Changes to an antibody Fv against a sigma-70 region 2 domain protein

The binder covers a mostly helical surface near the N-terminus of the RNA polymerase sigma-70 region 2 domain-containing protein from Eubacterium sp. An11, where hydrophobic side chains lie beside charged loops. Every structure here is modelled and every binding outcome is a prediction, with nothing measured.

Target: MSLYMKGFITILQMGRKTMKDVQIIELFWQRDETALTEVENKYANYCFAIVWKILMNREDSEECVNNTWLAAWSTIPPKRPSILSNFLGRITRKFAISNLRKNTRTKGRICI

Starting Fv: VH: QVQLQQSGPELVRPGASVKMSCKASGYTFTDFPMHWVKQRPGQALEWIGMINPDDGETTLNQKFRGKATLNVDKSSNTAYMQLSSLTSEDSAVYYCARGVTVLKYWGQGTTLTVSS VL: DIQMTQSPASLSASVGETVTITCRASENIGKRLTWYQQKQGKSPQLLVYNADNLAEGVPSRFSGSGSGTQFSLKINSLQPEDFGGYFCQHYSSVPSTFGGGTKLEVK

Backbone model:
Amino acid sequence: MSLYMKGFITILQMGRKTMKDVQIIELFWQRDETALTEVENKYANYCFAIVWKILMNREDSEECVNNTWLAAWSTIPPKRPSILSNFLGRITRKFAISNLRKNTRTKGRICI
Amino acid sequence: QVQLQQSGPELVRPGASVKMSCKASGYTFTDFPMHWVKQRPGQALEWIGMINPDDGETTLNQKFRGKATLNVDKSSNTAYMQLSSLTSEDSAVYYCARGVTVLKYWGQGTTLTVSS
Amino acid sequence: DIQMTQSPASLSASVGETVTITCRASENIGKRLTWYQQKQGKSPQLLVYNADNLAEGVPSRFSGSGSGTQFSLKINSLQPEDFGGYFCQHYSSVPSTFGGGTKLEVK
């Protein structure tokens, strides 16, 4: 999914760095896989910072961020977030906490 | 409810210019690009270009460079297209349409007739 | 530019028949293809987006299929209101281009 090639959308942006959230959400609703490229372009650093504070592990954090895009793909539609960054942040944090619990369970130091 | 209301039919002479409008309602005008499409009988529809109302940036089909100019007026929620140096080849129905990529909402069309 | 070749250019059919219209892209466009219906003298109306997703309010007798370069629109059990024009559009690159259209007429 993160290897999705850019298409028509990127050319149409006329040199803008990132797309407006409402346009990204429309791409998700239209099942245009470019949505994944655009959301990653805009929010990867934001989501990574959230996960990094919890996990402090690059590979695990990158995995959680990538899973965030896939979860967004599966839930938009029918979801239509009013604040896309909050929606993505909640998903990313959930994956990070789940990863943390798996790691602590494996080491046997913390109850589930 | 999204609506795109286009200006009325135009009858002009060759060599003149024309400016047609597309008034948007039922959504936040600056949130979505506006596209323009040309339709001549017996020919495929042609994508002219698009404009982002937020910053006024345009992308034109190279075929229409020098022919079409796209503008918006944010205060009136209206998109404009100007066609210059008109010839009989410019006689067509012109549509505005809203969308990022998929054109779900279309205006009713503006008929342009270029006649001597 | 990507060329869209649509066939047939015209098609005669009776109410109750099933018809298929095709579009071929000159290069791979993935699933970035829409289908529109246009009645005489009216604006286009979206039928299918992303090759195979029905737009809201479109009857289930319509279906789209395909990916890459070959795409089809199928209309099962034609109704009187289905006669008119149909065309495809790609949105894979600039400029976006349209198929030449299909006129669906009552036999």
């Amino acid at each position: 999914m993160s290897l999705y090639m850019k298409g028509f959308i990127t050319i149409l942006q006329m040199g803008r760095k990132t797309m407006k959230d409402v346009q990204i959400i429309e791409l998700f609703w239209q099942r245009d896989e470019t949505a994944l490229t655009e959301v990653e372009n805009k929010y990867a650093n934001y989501c990574f910072a959230i996960v990094w504070k919890i996990l402090m592990n690059r590979e695990d954090s990158e995995e959680c961020v990538n899973n965030t895009w896939l979860a967004a793909w599966s839930t938009i539609p029918p979801k239509r977030p009013s604040i896309l960054s909050n929606f993505l942040g909640r998903i990313t944090r959930k994956f990070a906490i789940s990863n943390l619990r798996k790691n602590t369970r494996t080491k046997g130091r913390i109850c589930i | 409810q999204v609506q795109l209301q286009q200006s009325g039919p135009e009858l002009v002479r060759p060599g003149a210019s024309v400016k047609m409008s597309c008034k948007a309602s039922g959504y936040t005008f600056t949130d979505f690009p506006m596209h323009w499409v040309k339709q001549r009988p017996g020919q495929a529809l042609e994508w002219i270009g698009m404009i982002n109302p937020d910053d006024g940036e345009t992308t034109l089909n190279q075929k229409f460079r020098g022919k079409a100019t796209l503008n918006v007026d944010k205060s009136s929620n209206t998109a404009y297209m100007q066609l210059s140096s008109l010839t009989s080849e410019d006689s067509a129905v012109y549509y505005c349409a809203r969308g990022v990529t998929v054109l779900k909402y279309w205006g009713q069309g503006t008929t342009l007739t270029v006649s001597s | 530019d990507i060329q869209m070749t649509q066939s047939p250019a015209s098609l005669s059919a009776s109410v109750g028949e099933t018809v298929t219209i095709t579009c071929r892209a000159s290069e791979n466009i993935g699933k970035r293809l829409t289908w529109y219906q246009q009645k005489q003298g009216k604006s286009p109306q979206l039928l299918v987006y992303n090759a195979d997703n029905l737009a809201e309010g479109v009857p289930s007798r319509f279906s789209g299929s395909g990916s890459g370069t070959q795409f089809s629109l199928k209309i099962n059990s034609l109704q009187p209101e289905d006669f008119g024009g149909y065309f495809c559009q790609h949105y894979s690159s600039v400029p976006s281009t349209f198929g030449g259209g299909t006129k669906l007429e009552v036999k």

Numbering is sequential along each chain. Binder residues are marked VH or VL, and unmarked residues belong to the target. Each trial is made on the working design, the best so far, and compared with it.

Trial 1 combines VH Asn52Arg in CDR-H2 with VL Arg32Tyr in CDR-L1. Binding-wise, the variant is predicted to be improved, and it becomes the working design. The asparagine only grazes Leu12, whereas the arginine hydrogen-bonds to the backbone of Leu12 and Met14 and rests against Arg16 despite their like charges. VL position 32 trades a salt bridge with Asp32 and a hydrogen bond to Thr34 for packing and a hydrogen bond on Asp32. VH Arg98 also gains a salt bridge with Glu26. Neither change can be credited alone.

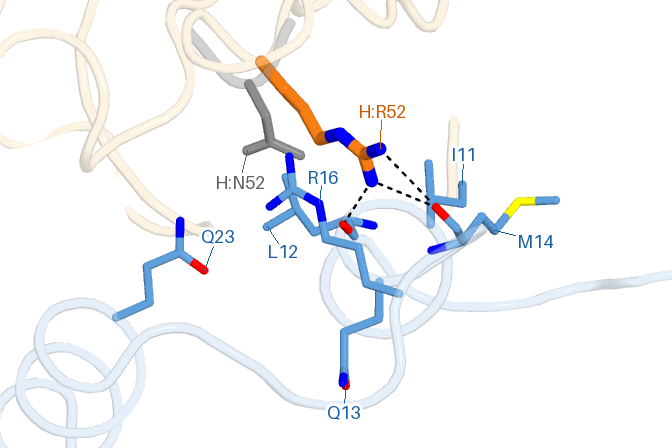
VH Asn52Arg near Leu12, Met14 and Arg16, with the old side chain gray, the new one orange and target residues blue. Only one of the repeated predictions is pictured each time, with dashes for its possible hydrogen bonds; the text counts only contacts that most of the models share.

Trial 2, VL Tyr32Phe, appears highly detrimental to predicted binding. The ring still lies against Asp32, but without the hydroxyl its hydrogen bond is gone. The pose shifts, VH Trp47 and VH Met50 leave Phe8, and VH Arg52 loses its bond to Met14. The hydroxyl may therefore help position the whole Fv.

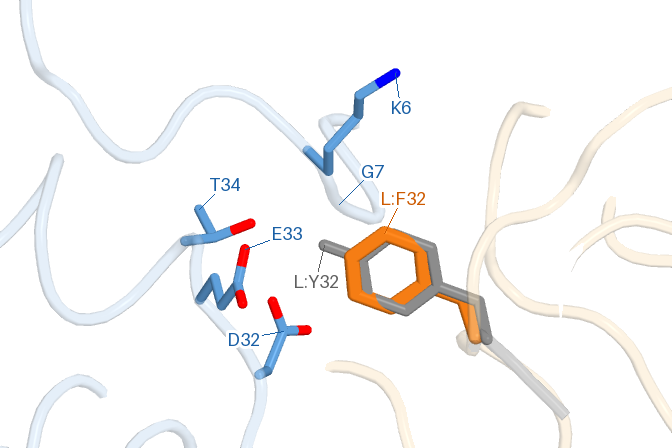
VL Tyr32Phe near Asp32, Glu33 and Thr34.

Trial 3 pairs VH Val100Tyr in CDR-H3 with VL Ser92Asp in CDR-L3. The complex is predicted to be much looser than with the working design. The valine fits against Leu12, Gln23 and Glu26, and its backbone hydrogen-bonds to Glu26, while the serine just brushes Lys6 and Gly7. The variant has no reliable pose. Tyrosine may be too bulky here, but the aspartate could also be responsible.

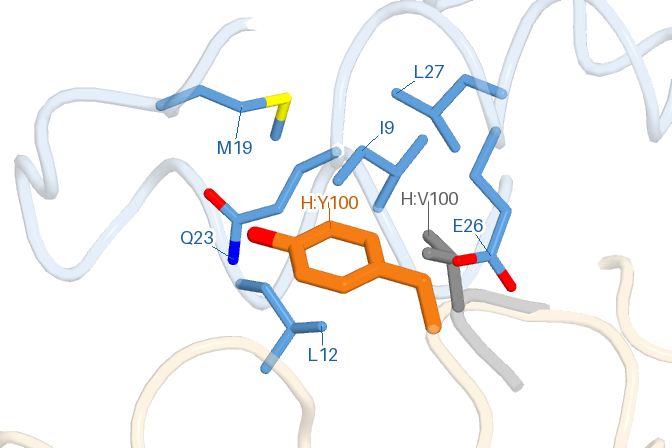
VH Val100Tyr among Leu12, Gln23, Glu26 and Leu27.

Trial 4 makes VH Asp55Tyr in CDR-H2 and VL Asn53Asp in CDR-L2. The predicted binding outcome is a large loss. The first change removes a charge that pairs with Arg16, and the second adds one where asparagine leans on Arg31. With no dependable placement of the variant, the lost salt bridge is only a suspect.

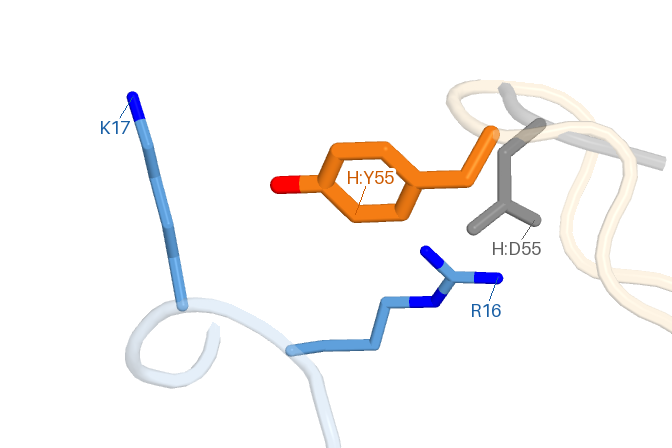
VH Asp55Tyr near Arg16 and Lys17.

Trial 5 is VH Val100Ser. Binding-wise, the variant is predicted to be severely impaired, and its position on the target is uncertain. Serine is smaller and more polar than valine, so it probably cannot fill the space beside Leu12, Gln23 and Glu26.

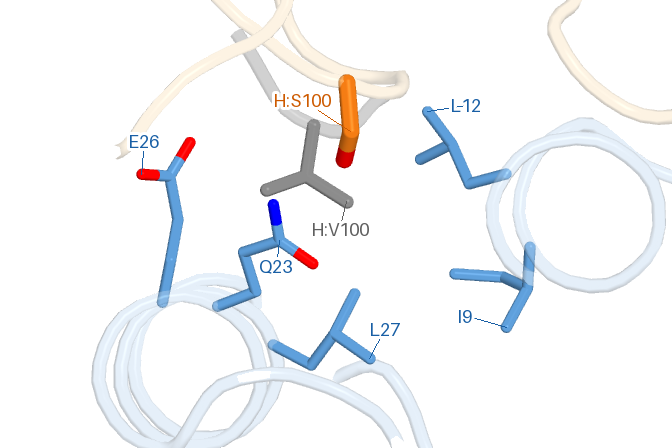
VH Val100Ser, overlaid on the working design's pose, near Leu12, Gln23 and Glu26.

In trial 6, VH Asp31Glu in CDR-H1 and VH Thr101Ile in CDR-H3 together appear very damaging to predicted binding. The aspartate forms a salt bridge with Lys20, touches Val22 and bonds to Gln23 through its backbone. The threonine sits on Phe8 and Ile9 and hydrogen-bonds to Gln30. Glutamate lengthens the acid and isoleucine removes a hydroxyl. Either might upset the fit, and no clear pose emerges to separate them.

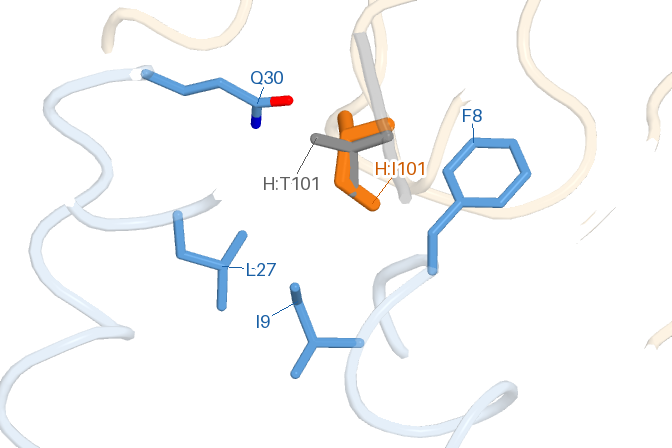
VH Thr101Ile, overlaid on the working design's pose, near Phe8, Ile9 and Gln30.

Trial 7 is VH Arg52Gly. The modelled complex is likely looser than with the working design. Glycine makes no lasting target contact, so the bonds to the Leu12 and Met14 backbone disappear. VH Pro33 also leaves Leu12, and VH Arg98 loses Glu26. The arginine's contacts seem to outweigh any repulsion from Arg16.

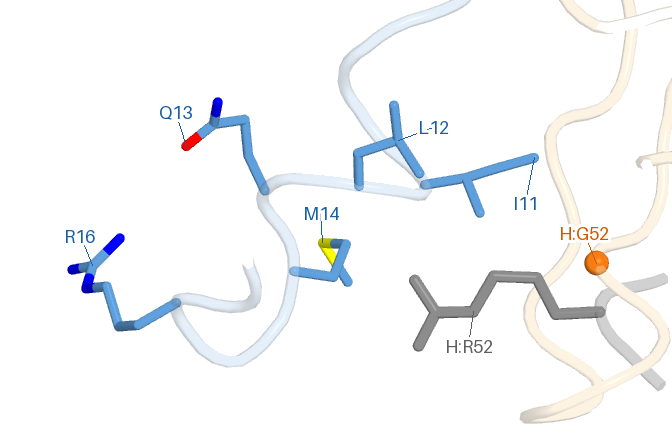
VH Arg52Gly near Leu12, Met14 and Arg16.

Trial 8 joins VH Gly99Lys in CDR-H3 with the framework change VL Tyr49Ile. The predicted outcome for binding is a heavy loss. The glycine hardly reaches Glu26, while the tyrosine lies on Gln30 and hydrogen-bonds to the Trp29 backbone. The variant cannot be placed with confidence. Lysine may crowd the loop, or isoleucine may be a poor substitute for the ring.

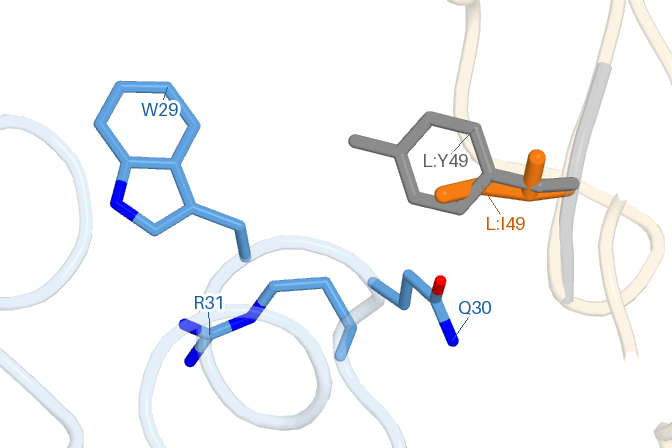
VL Tyr49Ile, overlaid on the working design's pose, near Trp29, Gln30 and Arg31.

Trial 9 combines VH Val100Tyr with VL Tyr32His. Binding-wise, the variant is predicted to be greatly impaired, with no trustworthy pose. Both variants carrying VH Tyr100 fare badly, which fits crowding near Leu12 and Glu26, though neither isolates it. The shorter histidine may also miss the hydrogen bond to Asp32.

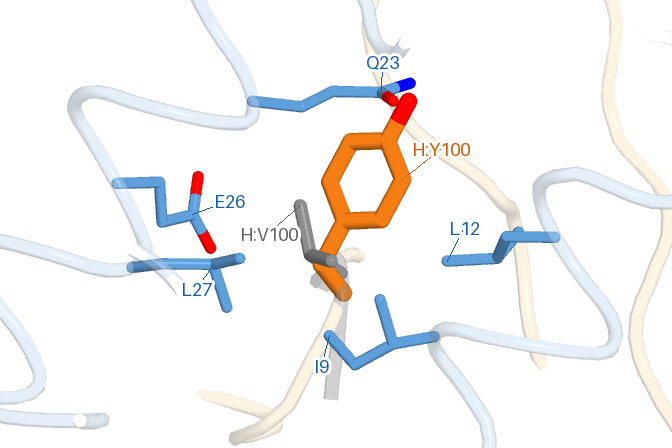
VH Val100Tyr, overlaid on the working design's pose, near Leu12, Gln23 and Glu26.

Trial 10, VL Val94Asn in CDR-L3, appears detrimental to predicted binding. Valine nestles against Phe8 and Ile11, whereas asparagine only skims Ile11, suggesting that a polar amide suits this hydrophobic patch poorly. Farther away, VH Pro33 loses Leu12, VH Arg52 loses its bond to Met14, and VH Asp54 loses its salt bridge with Lys20.

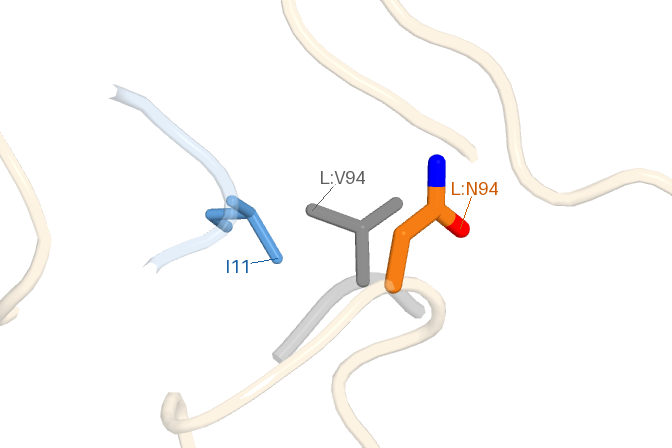
VL Val94Asn beside Ile11, with the old binder overlaid on the new pose.

Trial 11 is VH Pro33Met in CDR-H1. The complex is expected to be far looser than with the working design, and its arrangement is unresolved. Proline rests on Leu12 and restricts the loop's backbone. A long, flexible methionine may disturb both the fit and the loop's shape.

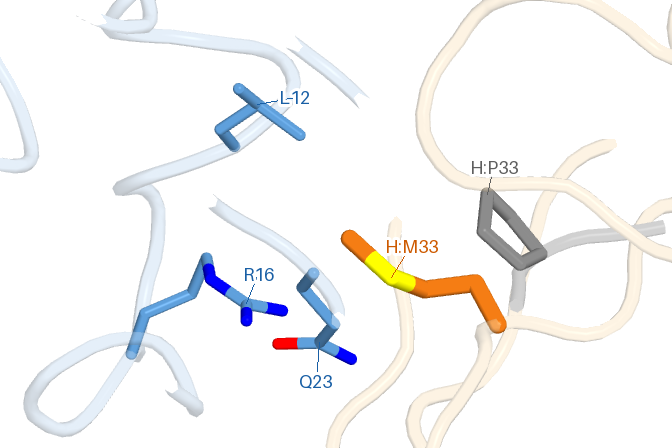
VH Pro33Met near Leu12, Arg16 and Gln23.

Trial 12 pairs VH Val100Leu with VL Ser93Gln in CDR-L3. The predicted binding outcome is a gain, and both changes enter the working design. Leucine keeps the packing on Leu12, Gln23 and Glu26 and also reaches Ile9, Met19 and Leu27, although its backbone bond to Glu26 and the VH Arg98 salt bridge are lost. The serine lightly touches Met5, Lys6 and Phe8, and the glutamine only Lys6. Fuller hydrophobic packing is the likelier explanation, but leucine is not tested alone.

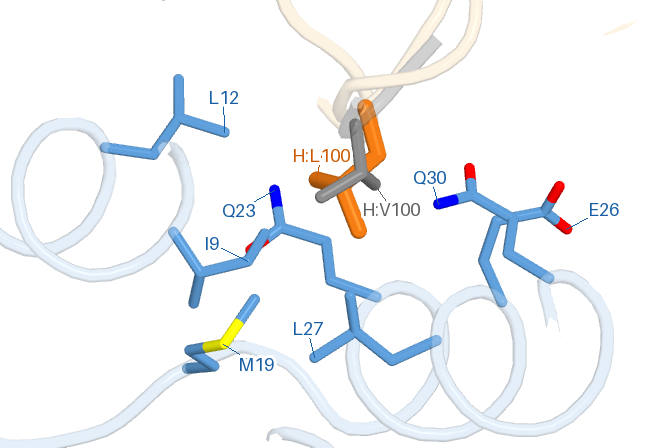
VH Val100Leu among Ile9, Leu12, Met19, Gln23, Glu26 and Leu27.

Trial 13 makes VH Asp31Ser and VH Pro33Leu. Binding-wise, the variant is predicted to be much impaired. Serine lacks the charge that pairs with Lys20, and leucine puts a larger side chain where proline meets Leu12. No firm pose shows which matters more.

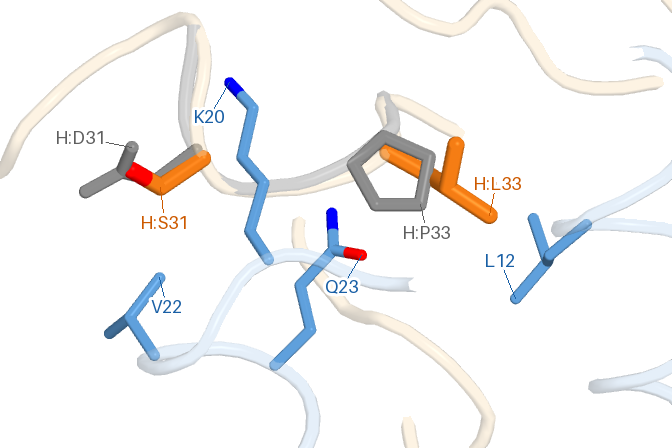
VH Asp31Ser and VH Pro33Leu, overlaid on the working design's pose, near Leu12, Lys20, Val22 and Gln23.

Trial 14, VL Asn50Glu in CDR-L2, appears unfavorable for predicted binding. Asparagine hydrogen-bonds to the Arg31 backbone. Glutamate loses that bond and brings a negative charge close to Asp32, so repulsion probably adds to the cost.

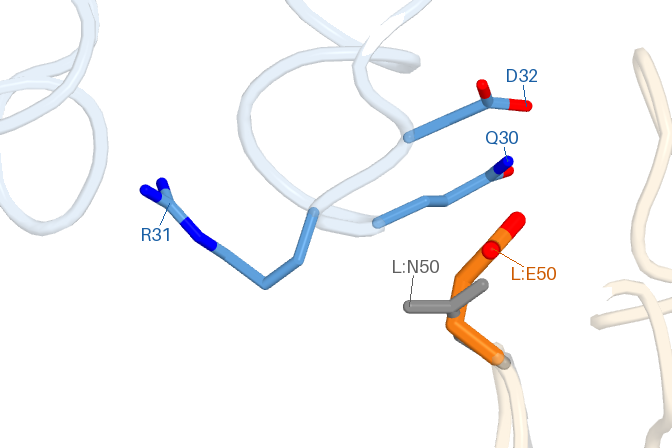
VL Asn50Glu near Gln30, Arg31 and Asp32.

Trial 15 combines VH Asp54Val in CDR-H2 with VL Tyr91Trp in CDR-L3. The modelled complex is likely much looser than with the working design. The aspartate forms salt bridges with both Arg16 and Lys20, while valine merely grazes Arg16. Tryptophan meets Phe8 as tyrosine does. Elsewhere, VH Thr30 loses its backbone bond to Lys20, VH Thr101 leaves Phe8, and VL Tyr32 loses its bond to Asp32. The missing charge is a plausible cause, though the larger ring may contribute.

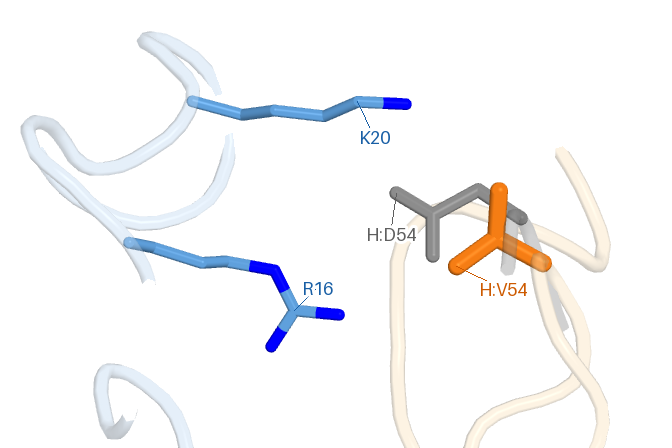
VH Asp54Val near Arg16 and Lys20.

Trial 16 makes VH Asp31Asn and VH Phe32Ile in CDR-H1. The predicted result for binding is a steep loss. Asparagine cannot form the salt bridge with Lys20, and isoleucine replaces a ring that lies across Val22 and Glu26. The variant has no convincing pose, so the two effects remain entangled.

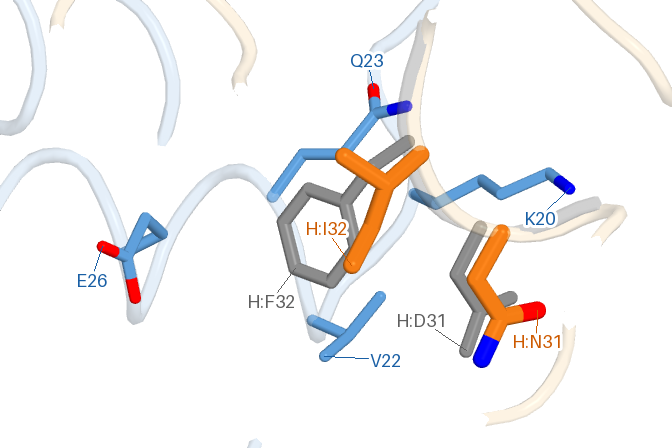
VH Asp31Asn and VH Phe32Ile, overlaid on the working design's pose, near Lys20, Val22, Gln23 and Glu26.

Trial 17 is VL Tyr49Phe. Binding-wise, the variant is predicted to be improved, and the change is kept. Both rings lie on Gln30, and by this stage the tyrosine no longer bonds to Trp29. The contacts do not explain the gain, though shedding an unpaired hydroxyl might help.

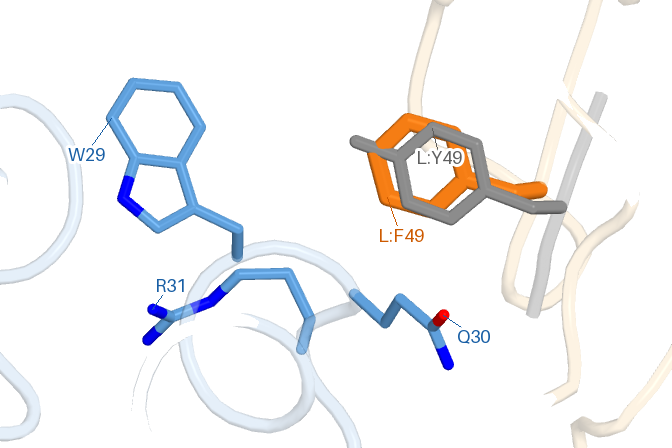
VL Tyr49Phe near Trp29, Gln30 and Arg31.

The best design overall carries VH Asn52Arg, VH Val100Leu, VL Arg32Tyr, VL Tyr49Phe and VL Ser93Gln. It is predicted to bind far better than the starting Fv, and its interface is modelled with confidence.

Final Fv: VH: QVQLQQSGPELVRPGASVKMSCKASGYTFTDFPMHWVKQRPGQALEWIGMIRPDDGETTLNQKFRGKATLNVDKSSNTAYMQLSSLTSEDSAVYYCARGLTVLKYWGQGTTLTVSS VL: DIQMTQSPASLSASVGETVTITCRASENIGKYLTWYQQKQGKSPQLLVFNADNLAEGVPSRFSGSGSGTQFSLKINSLQPEDFGGYFCQHYSQVPSTFGGGTKLEVK

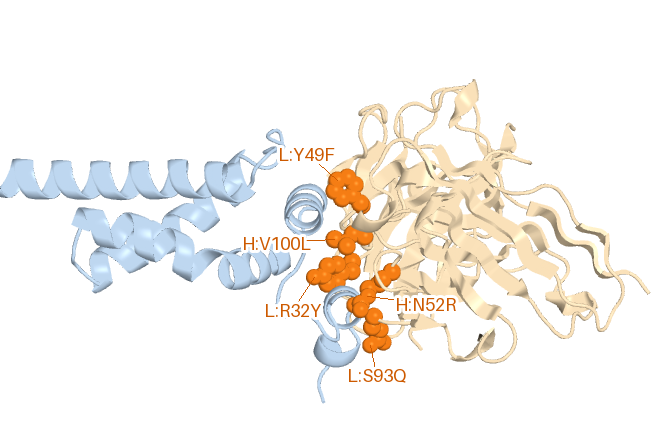
The final complex, with the target pale blue, the binder pale orange and side chains that differ from the start as orange spheres.

The predictions favor well-fitted nonpolar side chains on the target's hydrophobic patch: VL Val94 on Phe8 and Ile11, VH Pro33 on Leu12, and a medium aliphatic residue such as leucine at VH 100, reaching toward Ile9, Met19 and Leu27. Variants with polar replacements at VL 94 or VH 100, or larger ones at VH 33, all score worse in the models.

Around that patch, they favor VH Arg52 bonding to the Leu12 and Met14 backbone, the hydroxyl of VL Tyr32 on Asp32, neutral VL Asn50 at Arg31, and phenylalanine at VL 49 over Gln30. Aspartates at VH 31, 54 and 55, facing Arg16 and Lys20, look worth keeping, although each is only changed alongside another position. The predictions argue against stripping the side chain from VH 52, removing the hydroxyl at VL 32, or placing an acid at VL 50 beside the target's Asp32.